Biochemist: The target is the YjcQ protein from Clostridium: MNKNFKEIMIKVLKDIGEGKEPKYNRYSVSEGYFSSILDYIRNKDFARGMSVIRSSKTSSERVSGYMNPYLTRSGVTYLNKNI

The starting nanobody, numbered sequentially along its chain, is: QVQLVESGGGLVQAGGSLRLSCAASGRTSGIRIMGWFRQAPGKEREIVGAIRLSTGSTYYADSVRGRVTISRDYAQNTVYLQMNSLKPEDTAVYYCAALPPNMALSEVEEDDFDYWGQGTQVTVSS

The two are predicted to dock like this:
Amino acid sequence: MNKNFKEIMIKVLKDIGEGKEPKYNRYSVSEGYFSSILDYIRNKDFARGMSVIRSSKTSSERVSGYMNPYLTRSGVTYLNKNI
Amino acid sequence: QVQLVESGGGLVQAGGSLRLSCAASGRTSGIRIMGWFRQAPGKEREIVGAIRLSTGSTYYADSVRGRVTISRDYAQNTVYLQMNSLKPEDTAVYYCAALPPNMALSEVEEDDFDYWGQGTQVTVSS
Repeated sequence: MNKNFKEIMIKVLKDIGEGKEPKYNRYSVSEGYFSSILDYIRNKDFARGMSVIRSSKTSSERVSGYMNPYLTRSGVTYLNKNI
Repeated sequence: QVQLVESGGGLVQAGGSLRLSCAASGRTSGIRIMGWFRQAPGKEREIVGAIRLSTGSTYYADSVRGRVTISRDYAQNTVYLQMNSLKPEDTAVYYCAALPPNMALSEVEEDDFDYWGQGTQVTVSS
């Protein structure tokens, strides 16, 4: 994980912990880059309540949205370690 | 910077009901989760339940599930613990606690909570 990716991911986790909806434009990144950050967070189980983003009105099965994200214990521990 | 004050404790007969209140004051805007804990004589403090203030979602420990309800009053920064069908084993000091980060309710533990009330005694007579 490169340094910039980690810095943005930490900002996303902080926002989730503060009850703020994480949106890609708050972090000055593309939707695609933001999606890879959310995937990493989900794969590490740092947060829950996030959904796969639906990206198209065509036959594509990518659903856009989230459901009140919150931190797991792993996410809280990671934030405390990387303040 | 957050003060928590419990009230509503007292003596109640087995099978009875009691409603505890927890009033929060100070810089409460940073609090996302409120919890109720209890400590019976000679036992470690244990969670009773928790509520996420933003959604009203609740979690209850198995020992009290079905007998307690946690609720909130948006306007008054107050959380309640309604206890029904009380048993002598529910005798304890009950504590209100507050947790700033928005984390999973089923994973919260005593050490996660930054702010604590002084506690209110509940005594259930047989």

Structural biologist: All the structures and binding effects here are predicted, not measured.

Biochemist: What happens with N102G/D112K in the nanobody's CDR3?

Structural biologist: It is expected to hurt. In the starting design, our baseline, N102 lies against the target's G17 and Y70 and hydrogen-bonds to the backbone of G17, P69 and L71, while D112 forms a salt bridge with the target's R73. The mutant cannot be placed reliably. Glycine removes a side chain and lysine puts positive charge near arginine, so either could be responsible.

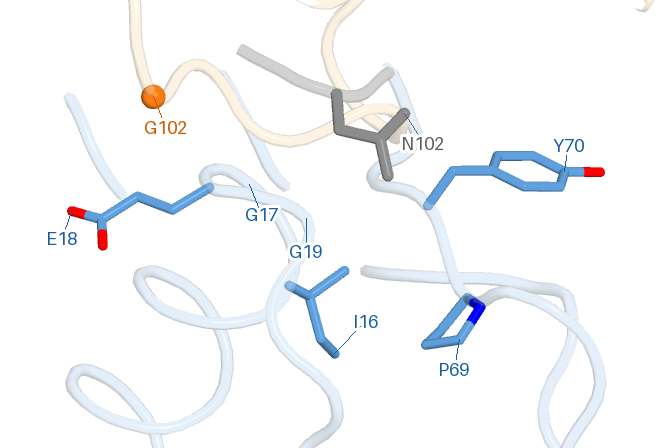
N102G overlaid on the baseline pose near G17, P69 and Y70, with the old side chain gray, the new one orange and target residues blue. Throughout, dashed lines are the polar contacts of just the one model drawn; the text follows the consensus of the predictions, so the two can differ.

Biochemist: And D112T alone?

Structural biologist: This too is expected to hurt, and the binding mode becomes uncertain. Threonine is polar but uncharged, so the likely cost is the salt bridge to R73.

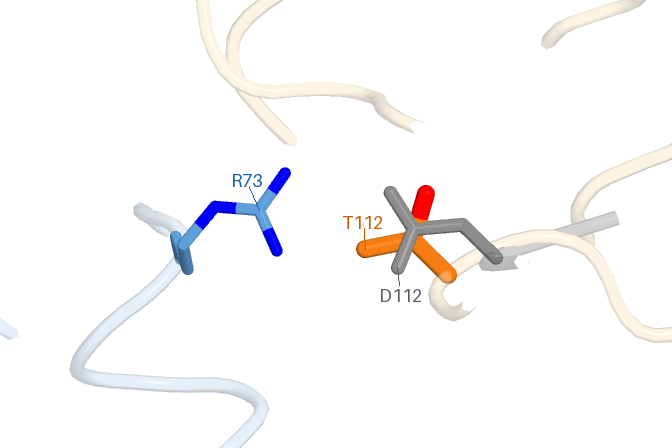
D112T beside the target's R73.

Biochemist: What about T55S/A104S?

Structural biologist: No real change is expected, so the baseline stays. In CDR2, T55 only grazes the target's N68, and serine makes no lasting contact. In CDR3, S104 preserves alanine's contact with Y70 and its backbone hydrogen bond to L71, suggesting room for a small hydroxyl.

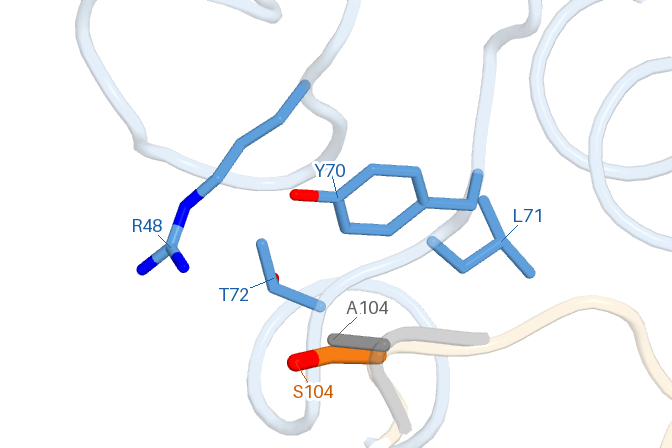
A104S with the target's R48, Y70, L71 and T72.

Biochemist: How does P100K/S106D, both in CDR3, fare?

Structural biologist: It is expected to help, and becomes the baseline. The contacts don't explain why: position 100 skims the target's G17 with either residue, neither residue at 106 holds a contact, and the nanobody's N102 even stops packing against Y70.

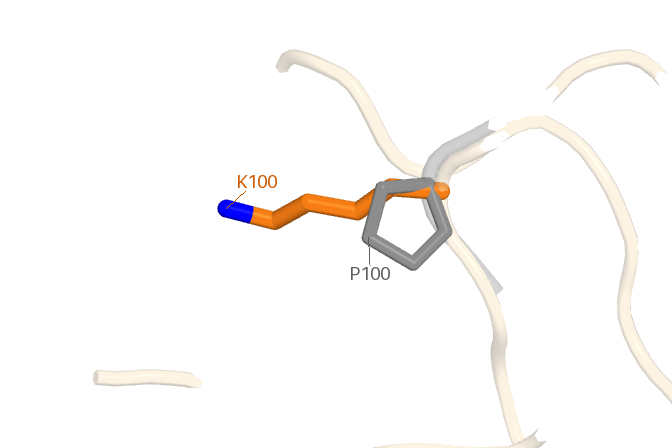
P100K, with no target residue close enough to draw.

Biochemist: With those carried forward, what does E107L/D112T do?

Structural biologist: It is expected to hurt badly. E107, in CDR3, pairs with the target's R48, rests against T72 and R73, and hydrogen-bonds with R73. Leucine and threonine remove two negative charges facing arginines, which plausibly explains why no dependable complex emerges.

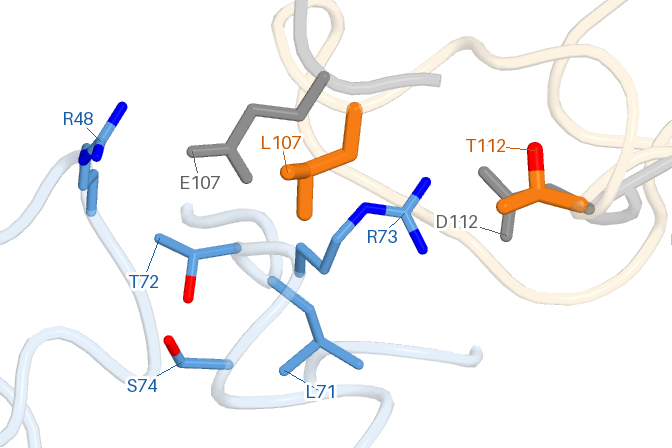
E107L/D112T overlaid on the baseline pose near R48, T72 and R73.

Biochemist: What about R32Y in CDR1 together with N102S?

Structural biologist: The pair is expected to hurt a great deal. The nanobody's R32 lies against the target's E18 and hydrogen-bonds to its backbone, while N102 links G17 with P69 and L71. The mutant's placement is unclear. Serine may be too short to stand in for asparagine, but tyrosine could also be at fault.

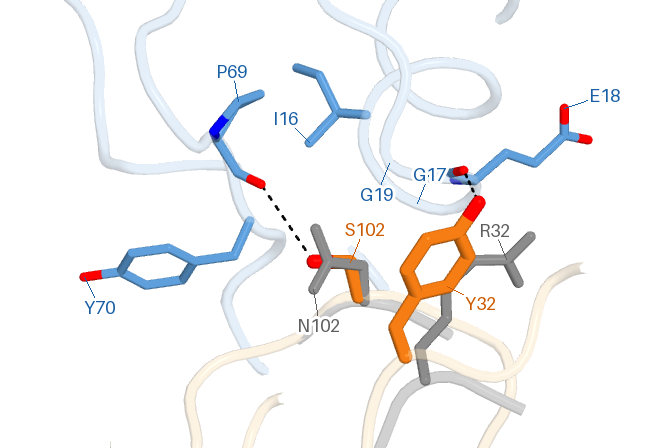
R32Y/N102S near the target's G17, E18, P69 and Y70.

Biochemist: And P101L/M103E in CDR3?

Structural biologist: That is expected to hurt severely, with no trustworthy docking. P101 only brushes the target's G17, but M103 nestles against L71, R73 and V76. A charged glutamate probably suits that largely greasy patch poorly, even with an arginine nearby, although leucine's share is unknown.

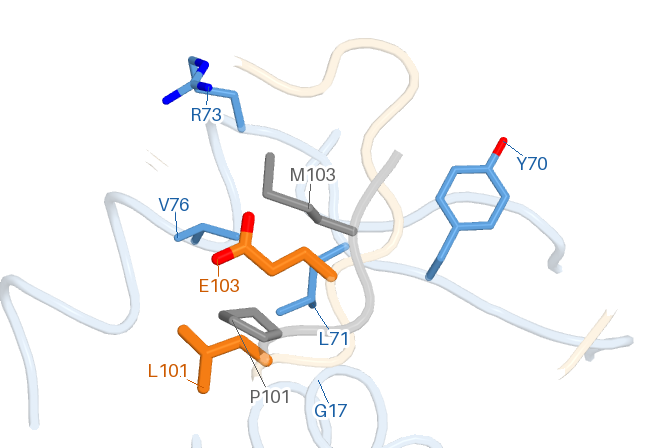
P101L/M103E overlaid on the baseline pose near G17, L71, R73 and V76.

Biochemist: How about A104Y/V108I?

Structural biologist: Again, it is expected to hurt heavily. A104 sits against the target's Y70 with its backbone bonded to L71, whereas V108 hardly reaches R73. The mutant has no convincing pose. I suspect tyrosine crowds a spot that accepts alanine or serine, but the two mutations aren't separated.

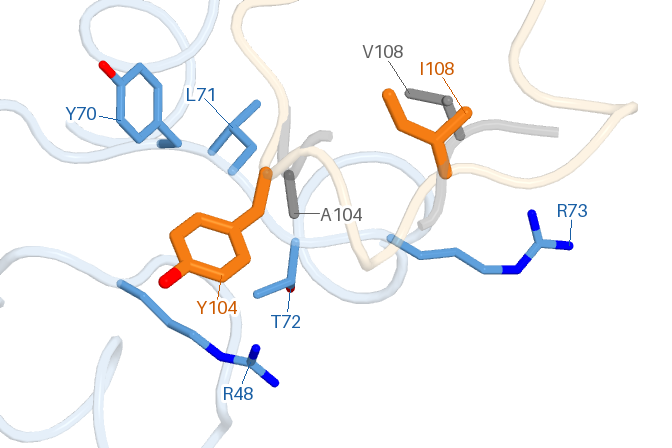
A104Y/V108I beside the target's Y70, L71 and R73.

Biochemist: What does K100L/A104G give?

Structural biologist: This mutant is expected to hurt. Leucine grazes the target's G17 just as lysine does. G104 keeps the backbone bond to L71 but loses contact with Y70, and neighbouring M103 no longer packs against L71. Alanine's methyl may help seat this stretch, though losing the lysine could also matter.

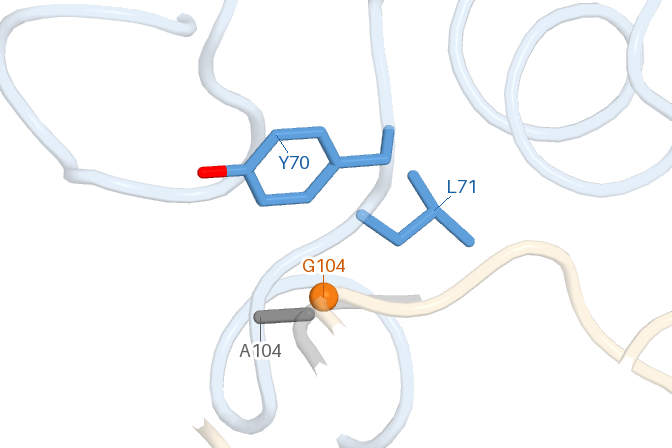
A104G next to the target's Y70 and L71.

Biochemist: And D112V by itself?

Structural biologist: That one mutation is expected to hurt greatly, leaving the complex ill-defined. Valine, like threonine, is branched and uncharged and cannot form a salt bridge with R73. Together they suggest that aspartate's charge matters here.

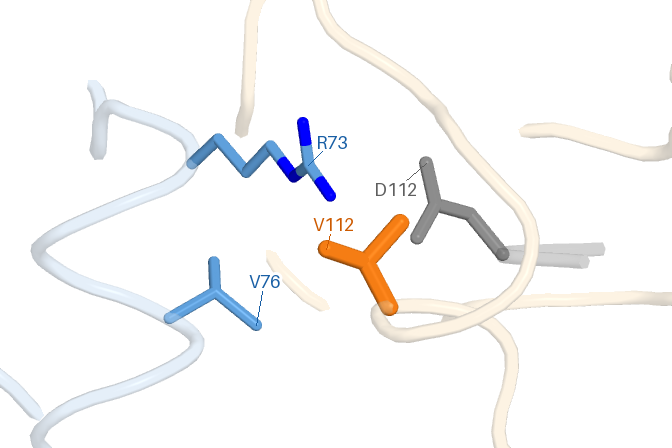
D112V near the target's R73 and V76.

Biochemist: What about A104P/E109K?

Structural biologist: They are expected to hurt substantially, and no reliable arrangement is found. Proline lacks the backbone NH that A104 can offer the target's L71. E109, also in CDR3, lies against R73, which lysine could repel. Either explanation is plausible.

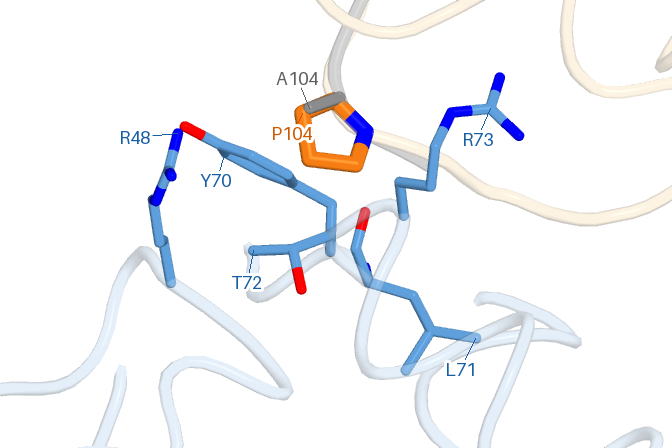
A104P overlaid on the baseline pose near Y70, L71 and T72.

Biochemist: How does R52P/D112G do?

Structural biologist: It is expected to hurt by a wide margin. R52, in CDR2, leans on the target's Y70. Proline removes that long side chain and may distort the backbone, while glycine gives up the salt bridge to R73. The pose is uncertain, and I can't divide the blame.

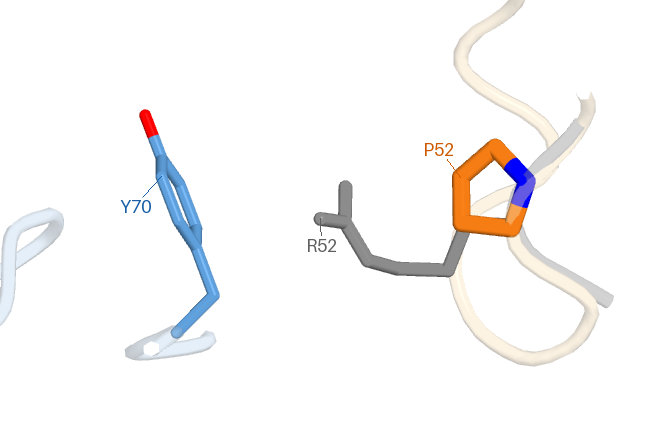
R52P overlaid on the baseline pose beside Y70.

Biochemist: And N102M/M103W?

Structural biologist: Those are expected to hurt sharply, with the docking left unresolved. Methionine lacks the amide with which N102 can bond to the target's P69 backbone. Tryptophan is hydrophobic, but may be too bulky and rigid for M103's place against L71, R73 and V76.

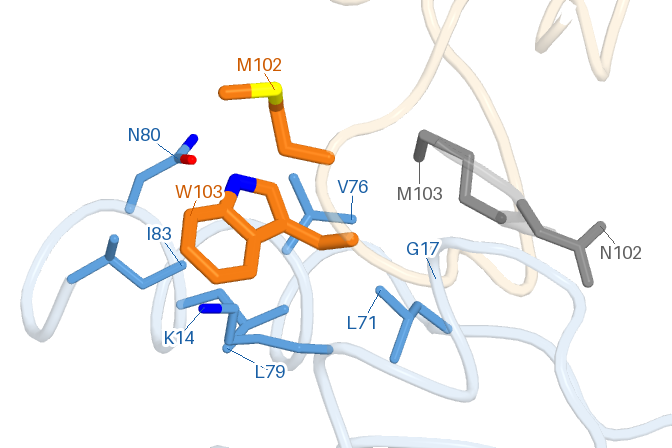
N102M/M103W overlaid on the baseline pose near G17, L71, V76 and N80.

Biochemist: What does E107A do alone?

Structural biologist: It is expected to hurt a lot, and the nanobody's position becomes doubtful. Alanine cannot pair with the target's R48 or reach the R73 backbone with a side-chain hydrogen bond, and it offers less surface to T72. This isolates the glutamate side chain as important, without showing which interaction matters most.

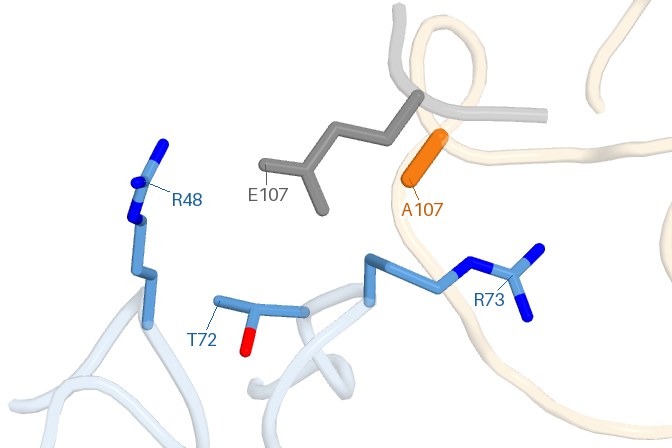
E107A with the target's R48, T72 and R73.

Biochemist: What about M103Y/D112G?

Structural biologist: This combination is expected to hurt badly and gives no credible pose. A stiff ring replaces the flexible methionine against L71, R73 and V76, and the salt bridge to R73 is removed. Other replacements of D112 are unfavorable alone, so this says little about tyrosine itself.

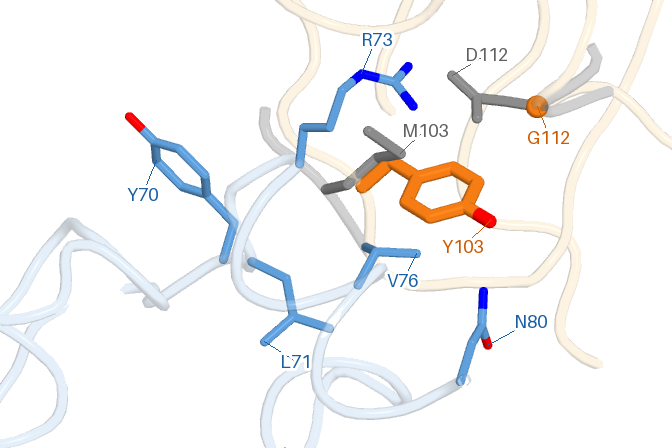
M103Y/D112G overlaid on the baseline pose near L71, R73 and V76.

Biochemist: How does R32N/E109I fare?

Structural biologist: It is expected to help, making this the new baseline. Both positions actually loosen their contacts: N32 gives up arginine's hydrogen bond to the target's E18 and just brushes G17, E18 and G19, while I109 only skims R73. Elsewhere, the nanobody's T55 now packs against N68, and N102 regains Y70. The gain may come from better seating against that target loop, but neither mutation can be credited alone.

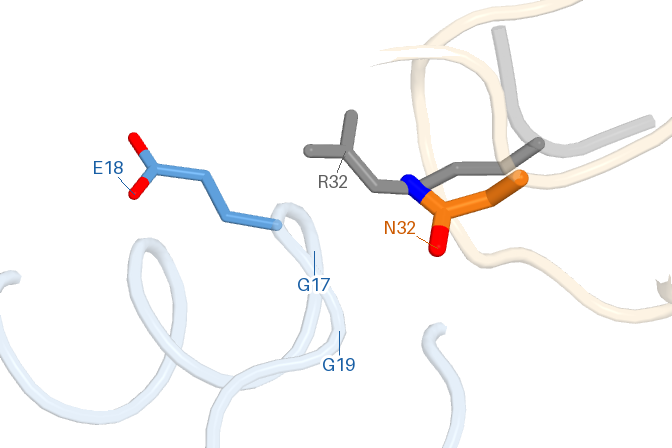
R32N beside the target's G17, E18 and G19.

Biochemist: On that baseline, what does P101I do?

Structural biologist: This mutation is expected to help, and is carried forward. Where proline merely grazes the target's G17, isoleucine packs against V76, on the helix that also carries R73. It probably extends the hydrophobic contact that M103 already makes.

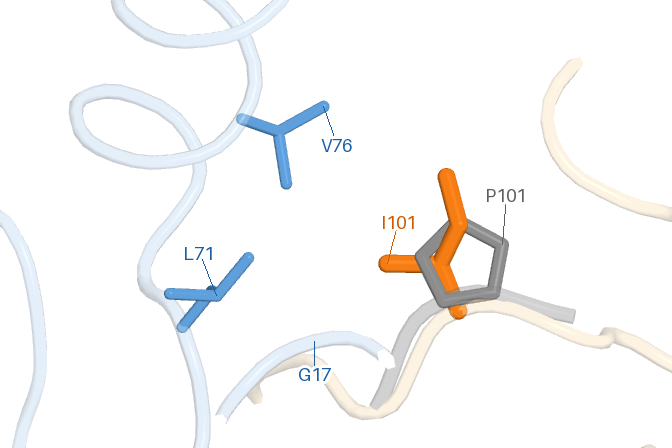
P101I with the target's G17, L71 and V76.

Biochemist: And I101T/I109E?

Structural biologist: Little difference is expected, so the baseline stands. T101 trades the packing on V76 for light contact with G17, L71 and V76, and glutamate at 109 skims R73 as isoleucine does. The nanobody's N32 gains a hydrogen bond to the E18 backbone, which might offset the lost packing. Neither isoleucine appears indispensable.

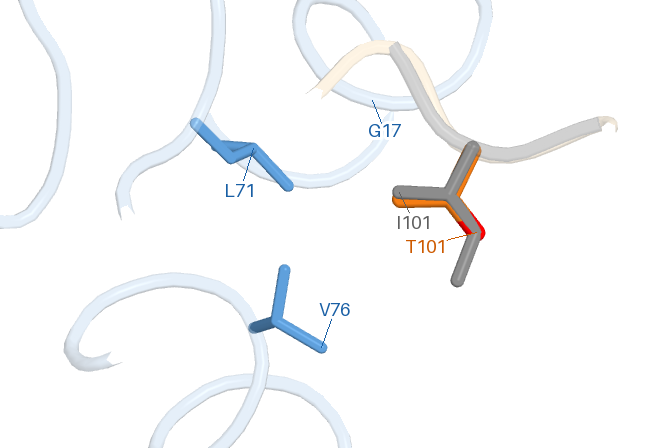
I101T near the target's G17, L71 and V76.

Biochemist: Which design comes out best overall?

Structural biologist: The one carrying R32N/P100K/P101I/S106D/E109I. It is predicted to bind far better than the start, with a confidently modelled interface. Its sequence is: QVQLVESGGGLVQAGGSLRLSCAASGRTSGINIMGWFRQAPGKEREIVGAIRLSTGSTYYADSVRGRVTISRDYAQNTVYLQMNSLKPEDTAVYYCAALKINMALDEVIEDDFDYWGQGTQVTVSS

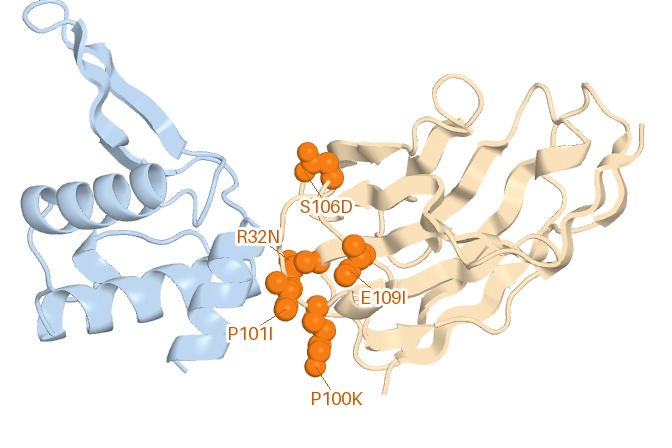
The whole final complex, with the target pale blue, the nanobody pale orange and side chains that differ from the start as orange spheres.

Biochemist: So what does this target want from a binder?

Structural biologist: The predictions favor a CDR3 that lies along the target's P69 to R73 stretch and reaches the helix ends at G17 and V76. N102 hydrogen-bonds to the backbone of I16, G17, P69 and L71. M103 supplies a flexible hydrophobic side chain against L71, R73 and V76. Position 104 suits a small residue, alanine or serine, that touches Y70 and bonds to L71 through its backbone. The evidence for these three comes from paired mutations, so it is less direct.

Single mutations make the clearest case for keeping the acids E107 and D112. D112 forms a salt bridge with R73. E107 hydrogen-bonds with and packs against R73, though its salt bridge to R48 is absent from the final model.

Around that core, the predictions favor isoleucine over proline at 101, with threonine apparently tolerated, while R52 and T55 rest against the target's Y70 and N68. Gains come from changing peripheral positions and leaving the core intact. The things to avoid are removing either key acid and, more tentatively, replacing N102, putting charge or an aromatic ring at 103, or using glycine, proline or a bulky residue at 104.